The target was a DUF1840 domain-containing protein from Thiotrichales.

Target sequence: MIRFTSPAAASVSMFEKDAKALIRMMGHSGTIPSAIRTEDVATALQHLEAALKAEASQTDASNKQPPADAEPAVSTNVRAYPLLELLRAAVTTQKNVMWEKDTAFF

Starting binder sequence: SRAEQDLMLVQFLIRALERELAGYSREARRLAVELRRMVERTPLTSRDLDRIFDGLQELLEMLAKDPNLDDRVIERRIRDIIRLVEEAAAAN

Predicted structure:
Amino acid sequence: MIRFTSPAAASVSMFEKDAKALIRMMGHSGTIPSAIRTEDVATALQHLEAALKAEASQTDASNKQPPADAEPAVSTNVRAYPLLELLRAAVTTQKNVMWEKDTAFF
Amino acid sequence: SRAEQDLMLVQFLIRALERELAGYSREARRLAVELRRMVERTPLTSRDLDRIFDGLQELLEMLAKDPNLDDRVIERRIRDIIRLVEEAAAAN
Repeated sequence: MIRFTSPAAASVSMFEKDAKALIRMMGHSGTIPSAIRTEDVATALQHLEAALKAEASQTDASNKQPPADAEPAVSTNVRAYPLLELLRAAVTTQKNVMWEKDTAFF
Repeated sequence: SRAEQDLMLVQFLIRALERELAGYSREARRLAVELRRMVERTPLTSRDLDRIFDGLQELLEMLAKDPNLDDRVIERRIRDIIRLVEEAAAAN
């Protein structure tokens, strides 16, 4: 599990595979642990939003719609939503964003 | 403030570095602790903290990419960051 933290919002945790993908979509190397300075958060948010929009377009074009009750937990856009909220709060309040492996084992 | 945010990031990355070094040389771990103590006791500007941040981030990226990174490379990189703190202390 990877935990994203900021003074601006409650922490967000997700599986390492999902975290690495989203961090790279933010325009970062994907390194864990790492951080983004306050002045770079808005750019990271813009990159993440653009990458998620592009990925959603590719998925819709290439695949049939999933079953009506499919759990959105497999969707990258749904898993990204808490991180998007954290990044937006950090932009608004001019705070940094950090992430690391969750020390709570399991 | 800007300086408080920058210090928080640097302190976060140093603590993260100490954790990543658990399986490395005693000297690398000692240098990371010394770096933490130096940052705690040295007044640093936002510009100083940006340079320290860059060095820490680069080292953490190297550690993540190469699980067999040479201890001597790590030790040199930490000493280079320590020198940045020493230069800031001398200039300010």

All structures and outcomes here were predicted by computation, and none was tested experimentally.

The first trial, L9D/F53Y, gave a large predicted loss. In the starting binder, L9 on helix 1 lay against the target's R37, N96 and M98, and F53 on helix 3 against its A35 and R37. The variant could not be placed reliably on the target. Burying a charged aspartate may have been costly, although the tyrosine's added hydroxyl could also have contributed.

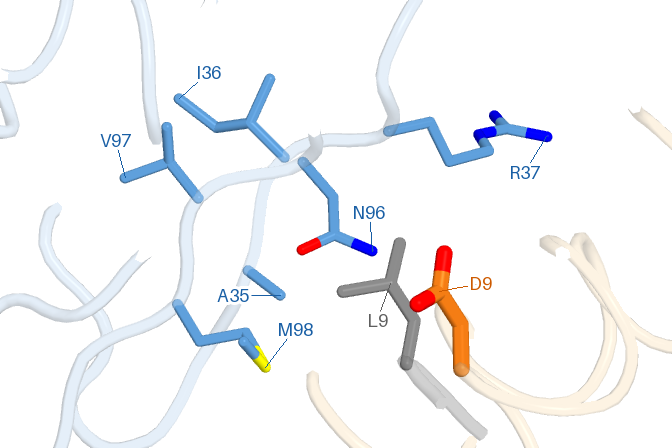
L9D, overlaid on the parent's pose near target R37, N96 and M98, with the old side chain gray, the new one orange and target residues blue. In every panel, a dashed line is a polar contact in that particular model; only those that persist from model to model count as bonds in the text.

L9H/E61Y was predicted to be very harmful. It put a polar ring in the leucine's place and removed a glutamate that had hydrogen-bonded to target S29 and rested on T31. No dependable model of the complex emerged to show which change mattered.

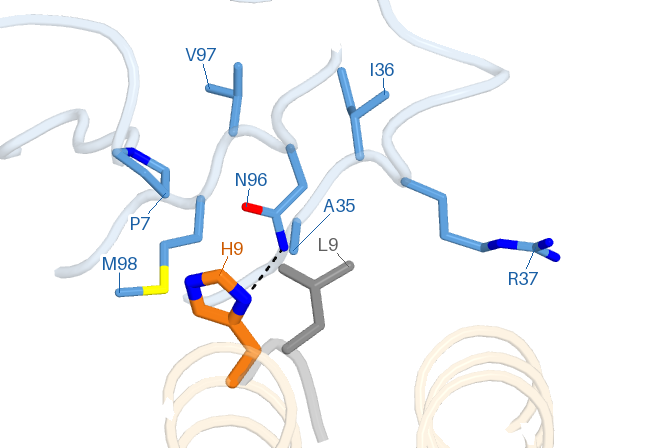
L9H among target A35, R37, N96 and M98.

In the third trial, F12Y/L13E was predicted to impair binding severely. The binder's F12 had covered target M98, W99 and E100, while L13 sat on target S34. The variant's position was uncertain, but both replacements added polarity, which perhaps suited these close-packed strands poorly.

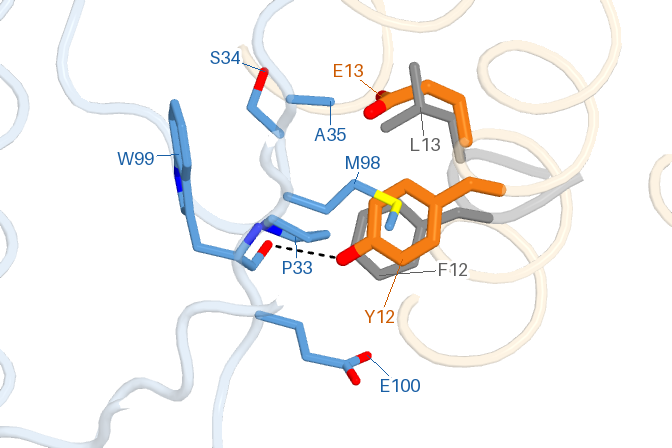
F12Y/L13E beside target S34, M98, W99 and E100.

R2H/L60W was predicted to be tolerated, with no clear change, and was not kept. At binder position 2, a salt bridge to target E39 became a hydrogen bond. The tryptophan packed against target P33, which the leucine had only grazed, but binder E20 lost its own contact with that proline and binder Q57 its hydrogen bond to target S34. Gains and losses may have cancelled.

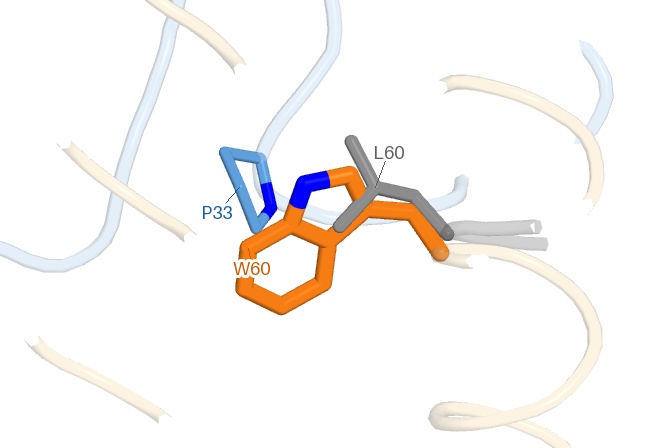
L60W next to target P33.

With Q5V/R19E, the design was expected to be a weaker binder. Its Q5 had leaned on target K95 and hydrogen-bonded to both the side chain and backbone of N96, whereas valine hardly reached N96. Reversing the charge at binder position 19 also removed a salt bridge to target E100. Either missing anchor could explain the result.

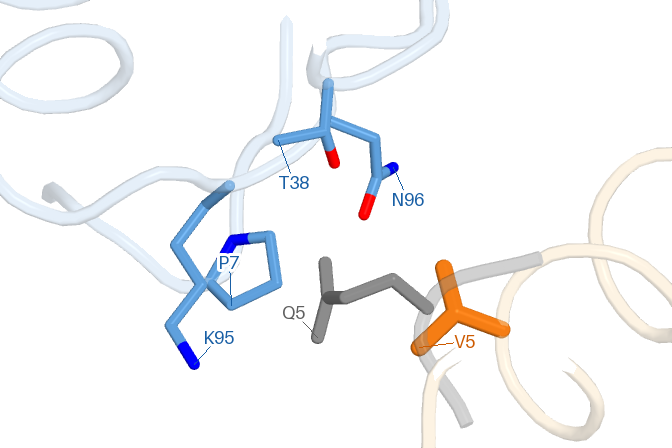
Q5V near target K95 and N96.

The sixth trial, L9D/D50M, was predicted to be highly damaging. Aspartate again displaced the binder's packed leucine, and methionine could not reproduce the salt bridge from binder D50 to target R37. No trustworthy arrangement was found. Two large losses sharing L9D cast suspicion on it, although neither isolated it.

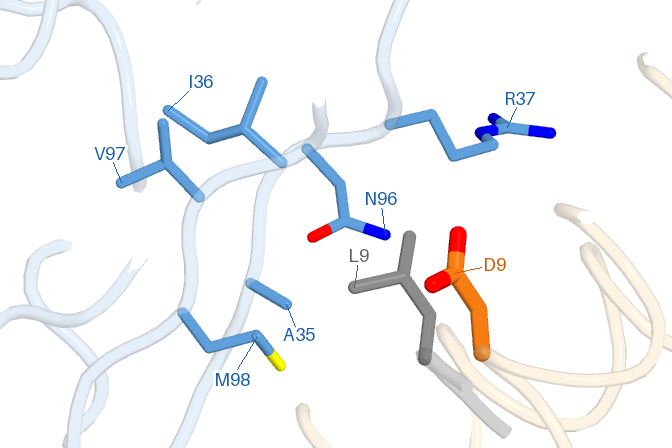
L9D, overlaid on the parent's pose, with target A35, R37, N96 and M98.

Next came F12W/A16L, a large predicted loss. Both binder side chains grew where the originals already touched the target, F12 along M98 to E100 and A16 at P33. Crowding was a plausible cause, but the modelled complex was too uncertain to confirm it.

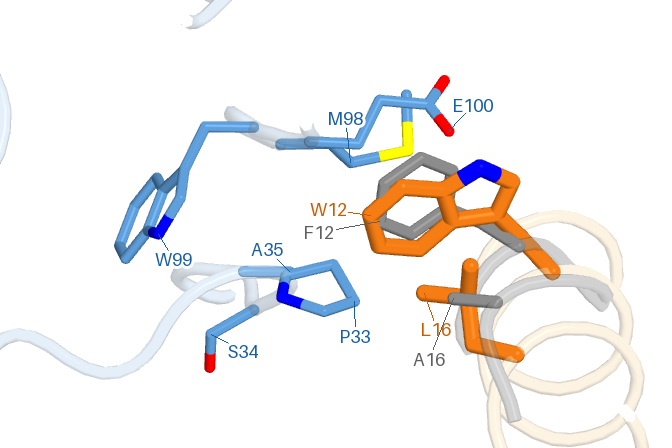
F12W/A16L facing target P33, M98, W99 and E100.

Q5M/E61K was expected to make a much weaker binder, and its placement was unresolved. Methionine lacked the amide with which glutamine had bonded to target N96, while lysine reversed the charge of the side chain that had accepted a hydrogen bond from target S29. Both contacting helices may thus have lost a polar attachment.

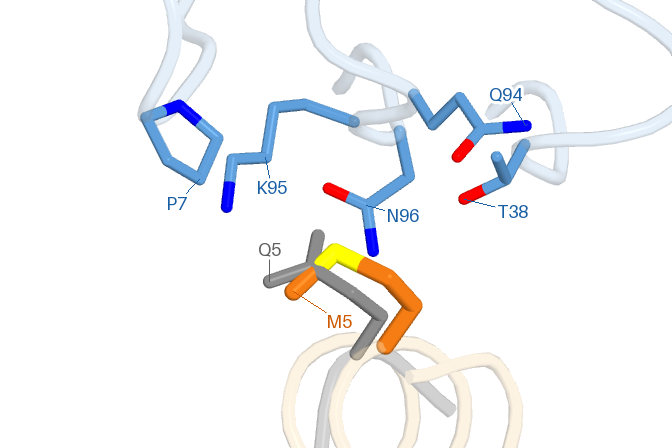
Q5M beside target Q94, K95 and N96.

In trial nine, A16L/E20T was predicted to impair binding greatly. The binder's A16 and E20 had both touched target P33, and the variant had no convincing fit. Lengthening one side chain while shortening the other may have spoiled the shape around that rigid ring.

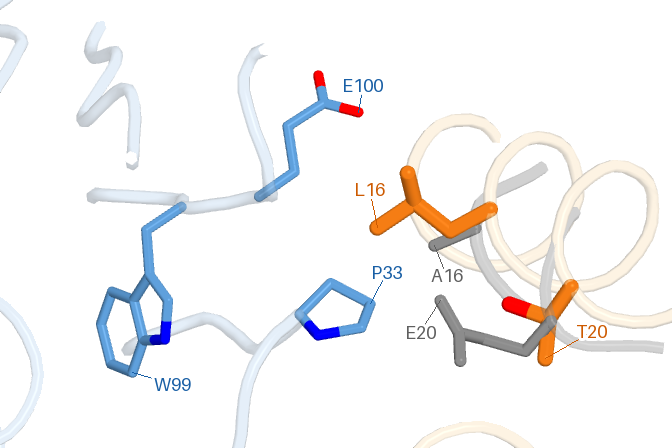
A16L/E20T with target P33, W99 and E100.

L9R/L60V was predicted to be harmful. The arginine still packed against target R37 and N96 and reached A35, but it left M98 and brought a positive charge close to R37. Valine touched target P33, while binder F53 lost contact with target R37 and binder L13 shifted from target S34 to P33. Repulsion and disturbed packing probably outweighed the new contacts.

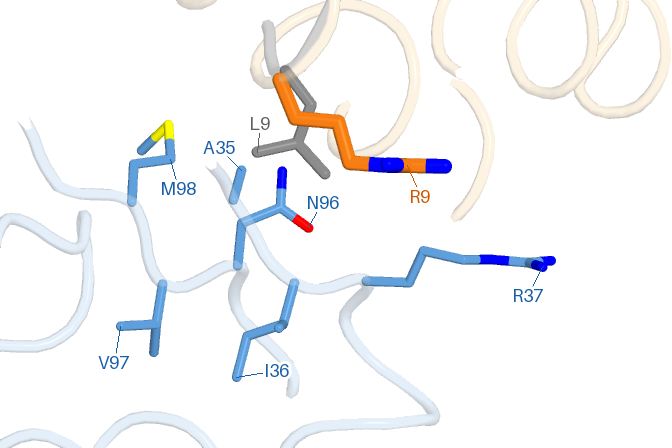
L9R alongside target A35, R37 and N96.

For Q5W/L60A, the outcome was a predicted loss. Tryptophan lay against target P7 and K95 and kept the main-chain hydrogen bond to N96, but glutamine's side-chain bonds were gone, as was the bond from binder E61 to target S29. Alanine, like the leucine before it, only skimmed target T31 and P33. Extra surface apparently did not make up for hydrogen bonds, and the starting design remained the parent sequence.

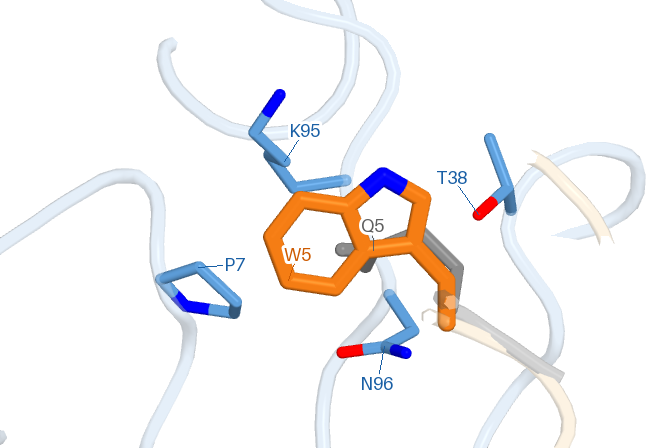
Q5W near target P7, K95 and N96.

The twelfth trial, L9I/L84I, was predicted to improve binding and became the parent sequence. Isoleucine at position 9 kept the contacts with target R37 and N96 and exchanged M98 for A35, so its branching may have suited the site while keeping it nonpolar. Binder position 84, on helix 4, had no lasting target contact before or after, though an effect through the fold remained possible.

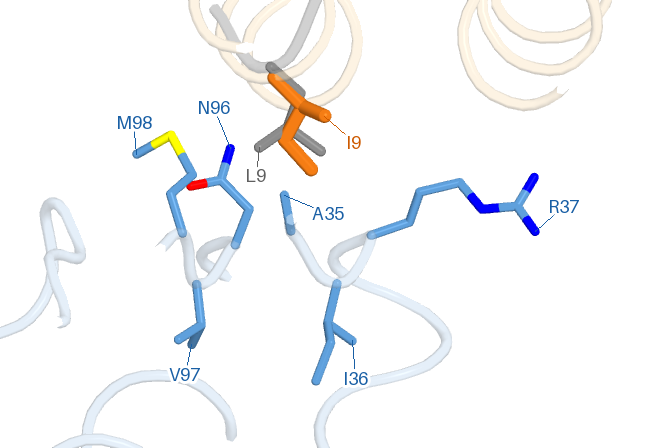
L9I among target A35, R37, N96 and M98.

On that background, Q5L/M8W was predicted to be damaging. Tryptophan touched the same target residues as methionine, P7 and M98. Leucine retained the packing on target K95 and the main-chain bond to N96, but had no amide to offer. Every replacement of Q5 shared that deficiency, making it the likelier cause.

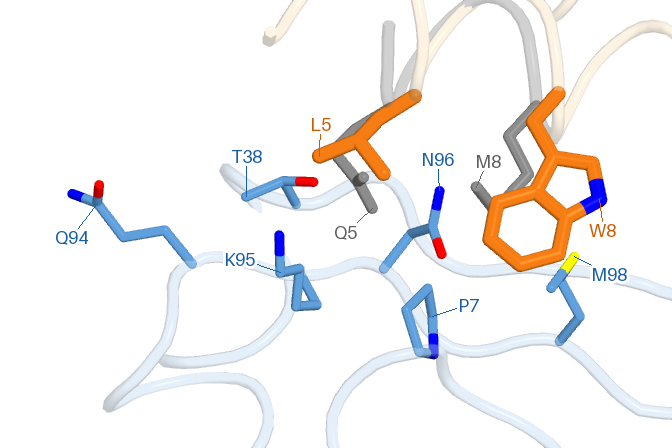
Q5L/M8W with target P7, K95, N96 and M98.

L13D/D50A brought a large predicted loss. Aspartate at binder position 13 gave up the packing on target S34 and only brushed A35, while alanine at position 50 gave up the salt bridge to target R37. A short, charged group was probably a poor substitute for leucine, though the two effects could not be separated.

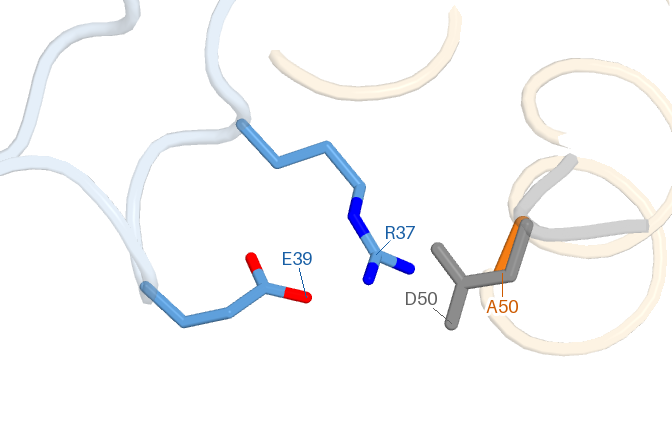
D50A opposite target R37 and E39.

I9A/D50S was predicted to be advantageous, and both replacements entered the parent sequence. Serine hydrogen-bonded to target R37 in place of the salt bridge and removed a negative charge near target E39, so it may have eased repulsion while keeping a polar link. Alanine lost the isoleucine's packing and scarcely touched target N96; the contacts did not explain any benefit from that.

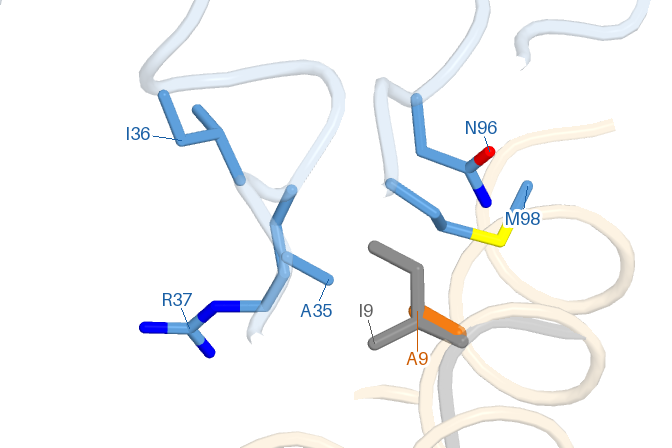
I9A near target A35, R37 and N96.

In trial sixteen, L13V/D54F was expected to give a far weaker binder. Valine shortened the side chain resting on target S34, and phenylalanine removed the binder's remaining salt bridge to target R37. Either could have mattered, and the variant could not be positioned with confidence.

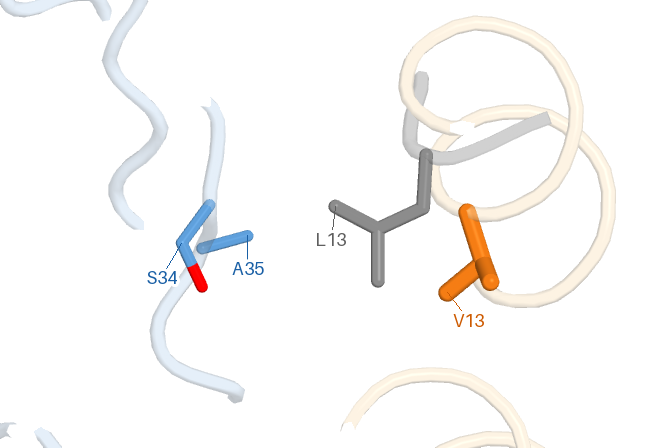
L13V, overlaid on the parent's pose, beside target S34 and A35.

L44A/Q57T was predicted to be helpful and was carried forward. Binder position 44 lay in a loop and made no persistent target contact with either residue. Q57 had hydrogen-bonded to target H28 and S34 in the starting design, but in the parent sequence it only grazed them and A35. Threonine just brushed S34, so the contacts left this gain unexplained.

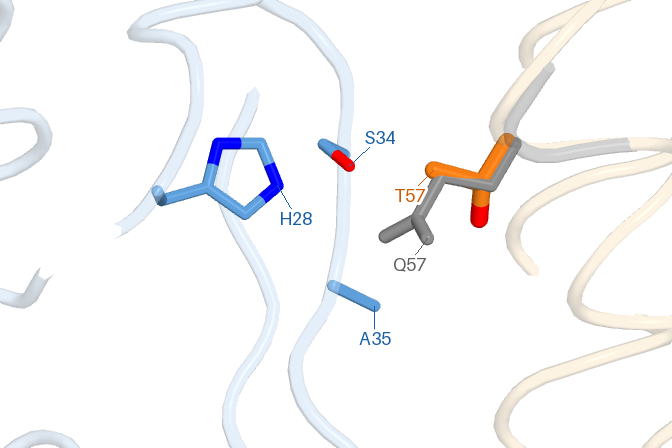
Q57T with target H28, S34 and A35.

A3V/S50N was predicted to be harmless but brought no clear gain, and the parent sequence stayed. Neither residue at binder position 3 engaged the target steadily. Asparagine kept the hydrogen bond to target R37 and added packing against it, suggesting that another neutral, polar side chain could serve here.

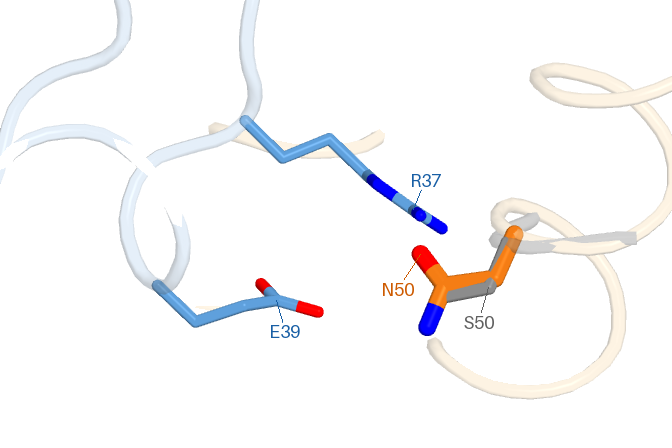
S50N opposite target R37 and E39.

A16L/L60F was predicted to impair binding. Leucine reached target P33 and E100, and phenylalanine also settled on P33, but binder E20 lost that proline and binder D54 lost its salt bridge to target R37. Added bulk may have nudged the binder out of position, consistent with the losses in both other trials containing A16L.

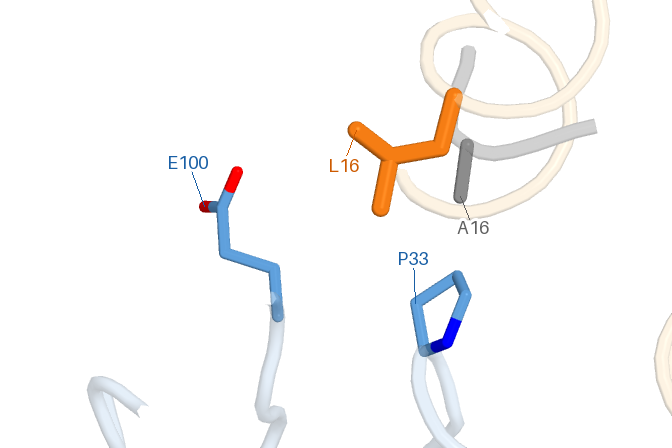
A16L beside target P33 and E100.

The best design overall came from trial seventeen. It differed from the start by L9A/L44A/D50S/Q57T/L84I and was expected to be a much stronger binder.

Final binder sequence: SRAEQDLMAVQFLIRALERELAGYSREARRLAVELRRMVERTPATSRDLSRIFDGLTELLEMLAKDPNLDDRVIERRIRDIIRIVEEAAAAN

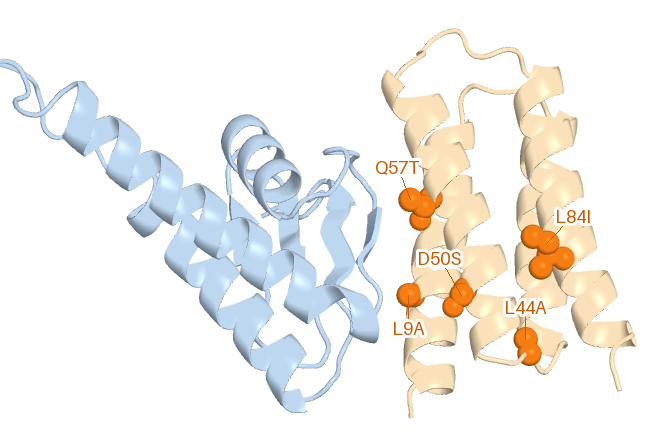
The whole final complex, with the target pale blue, the binder pale orange and the side chains that differ from the start as orange spheres.

Since replacements always came in pairs, the preferences of single positions remained inferences. On the binder's helix 1, the predictions favored glutamine at 5 for hydrogen bonds to target N96, phenylalanine at 12 across target M98 to E100, leucine at 13 on target S34 and A35, and a small alanine at 16 against target P33. Position 9 fared best with a nonpolar isoleucine or alanine. Arginines at 2 and 19 paired with target E39 and E100, although a variant with histidine at 2 was tolerated.

On helix 3, the favored designs met target R37 with a neutral hydrogen-bonding residue at 50, phenylalanine at 53 and aspartate at 54, while glutamate at 61 bonded to target S29. The predictions argued against charged or polar residues at binder position 9, acidic or shorter ones at 13, losing the amide at 5, and extra bulk at 12 or 16. Added packing did not bring a predicted gain where it came at the cost of established hydrogen bonds and salt bridges.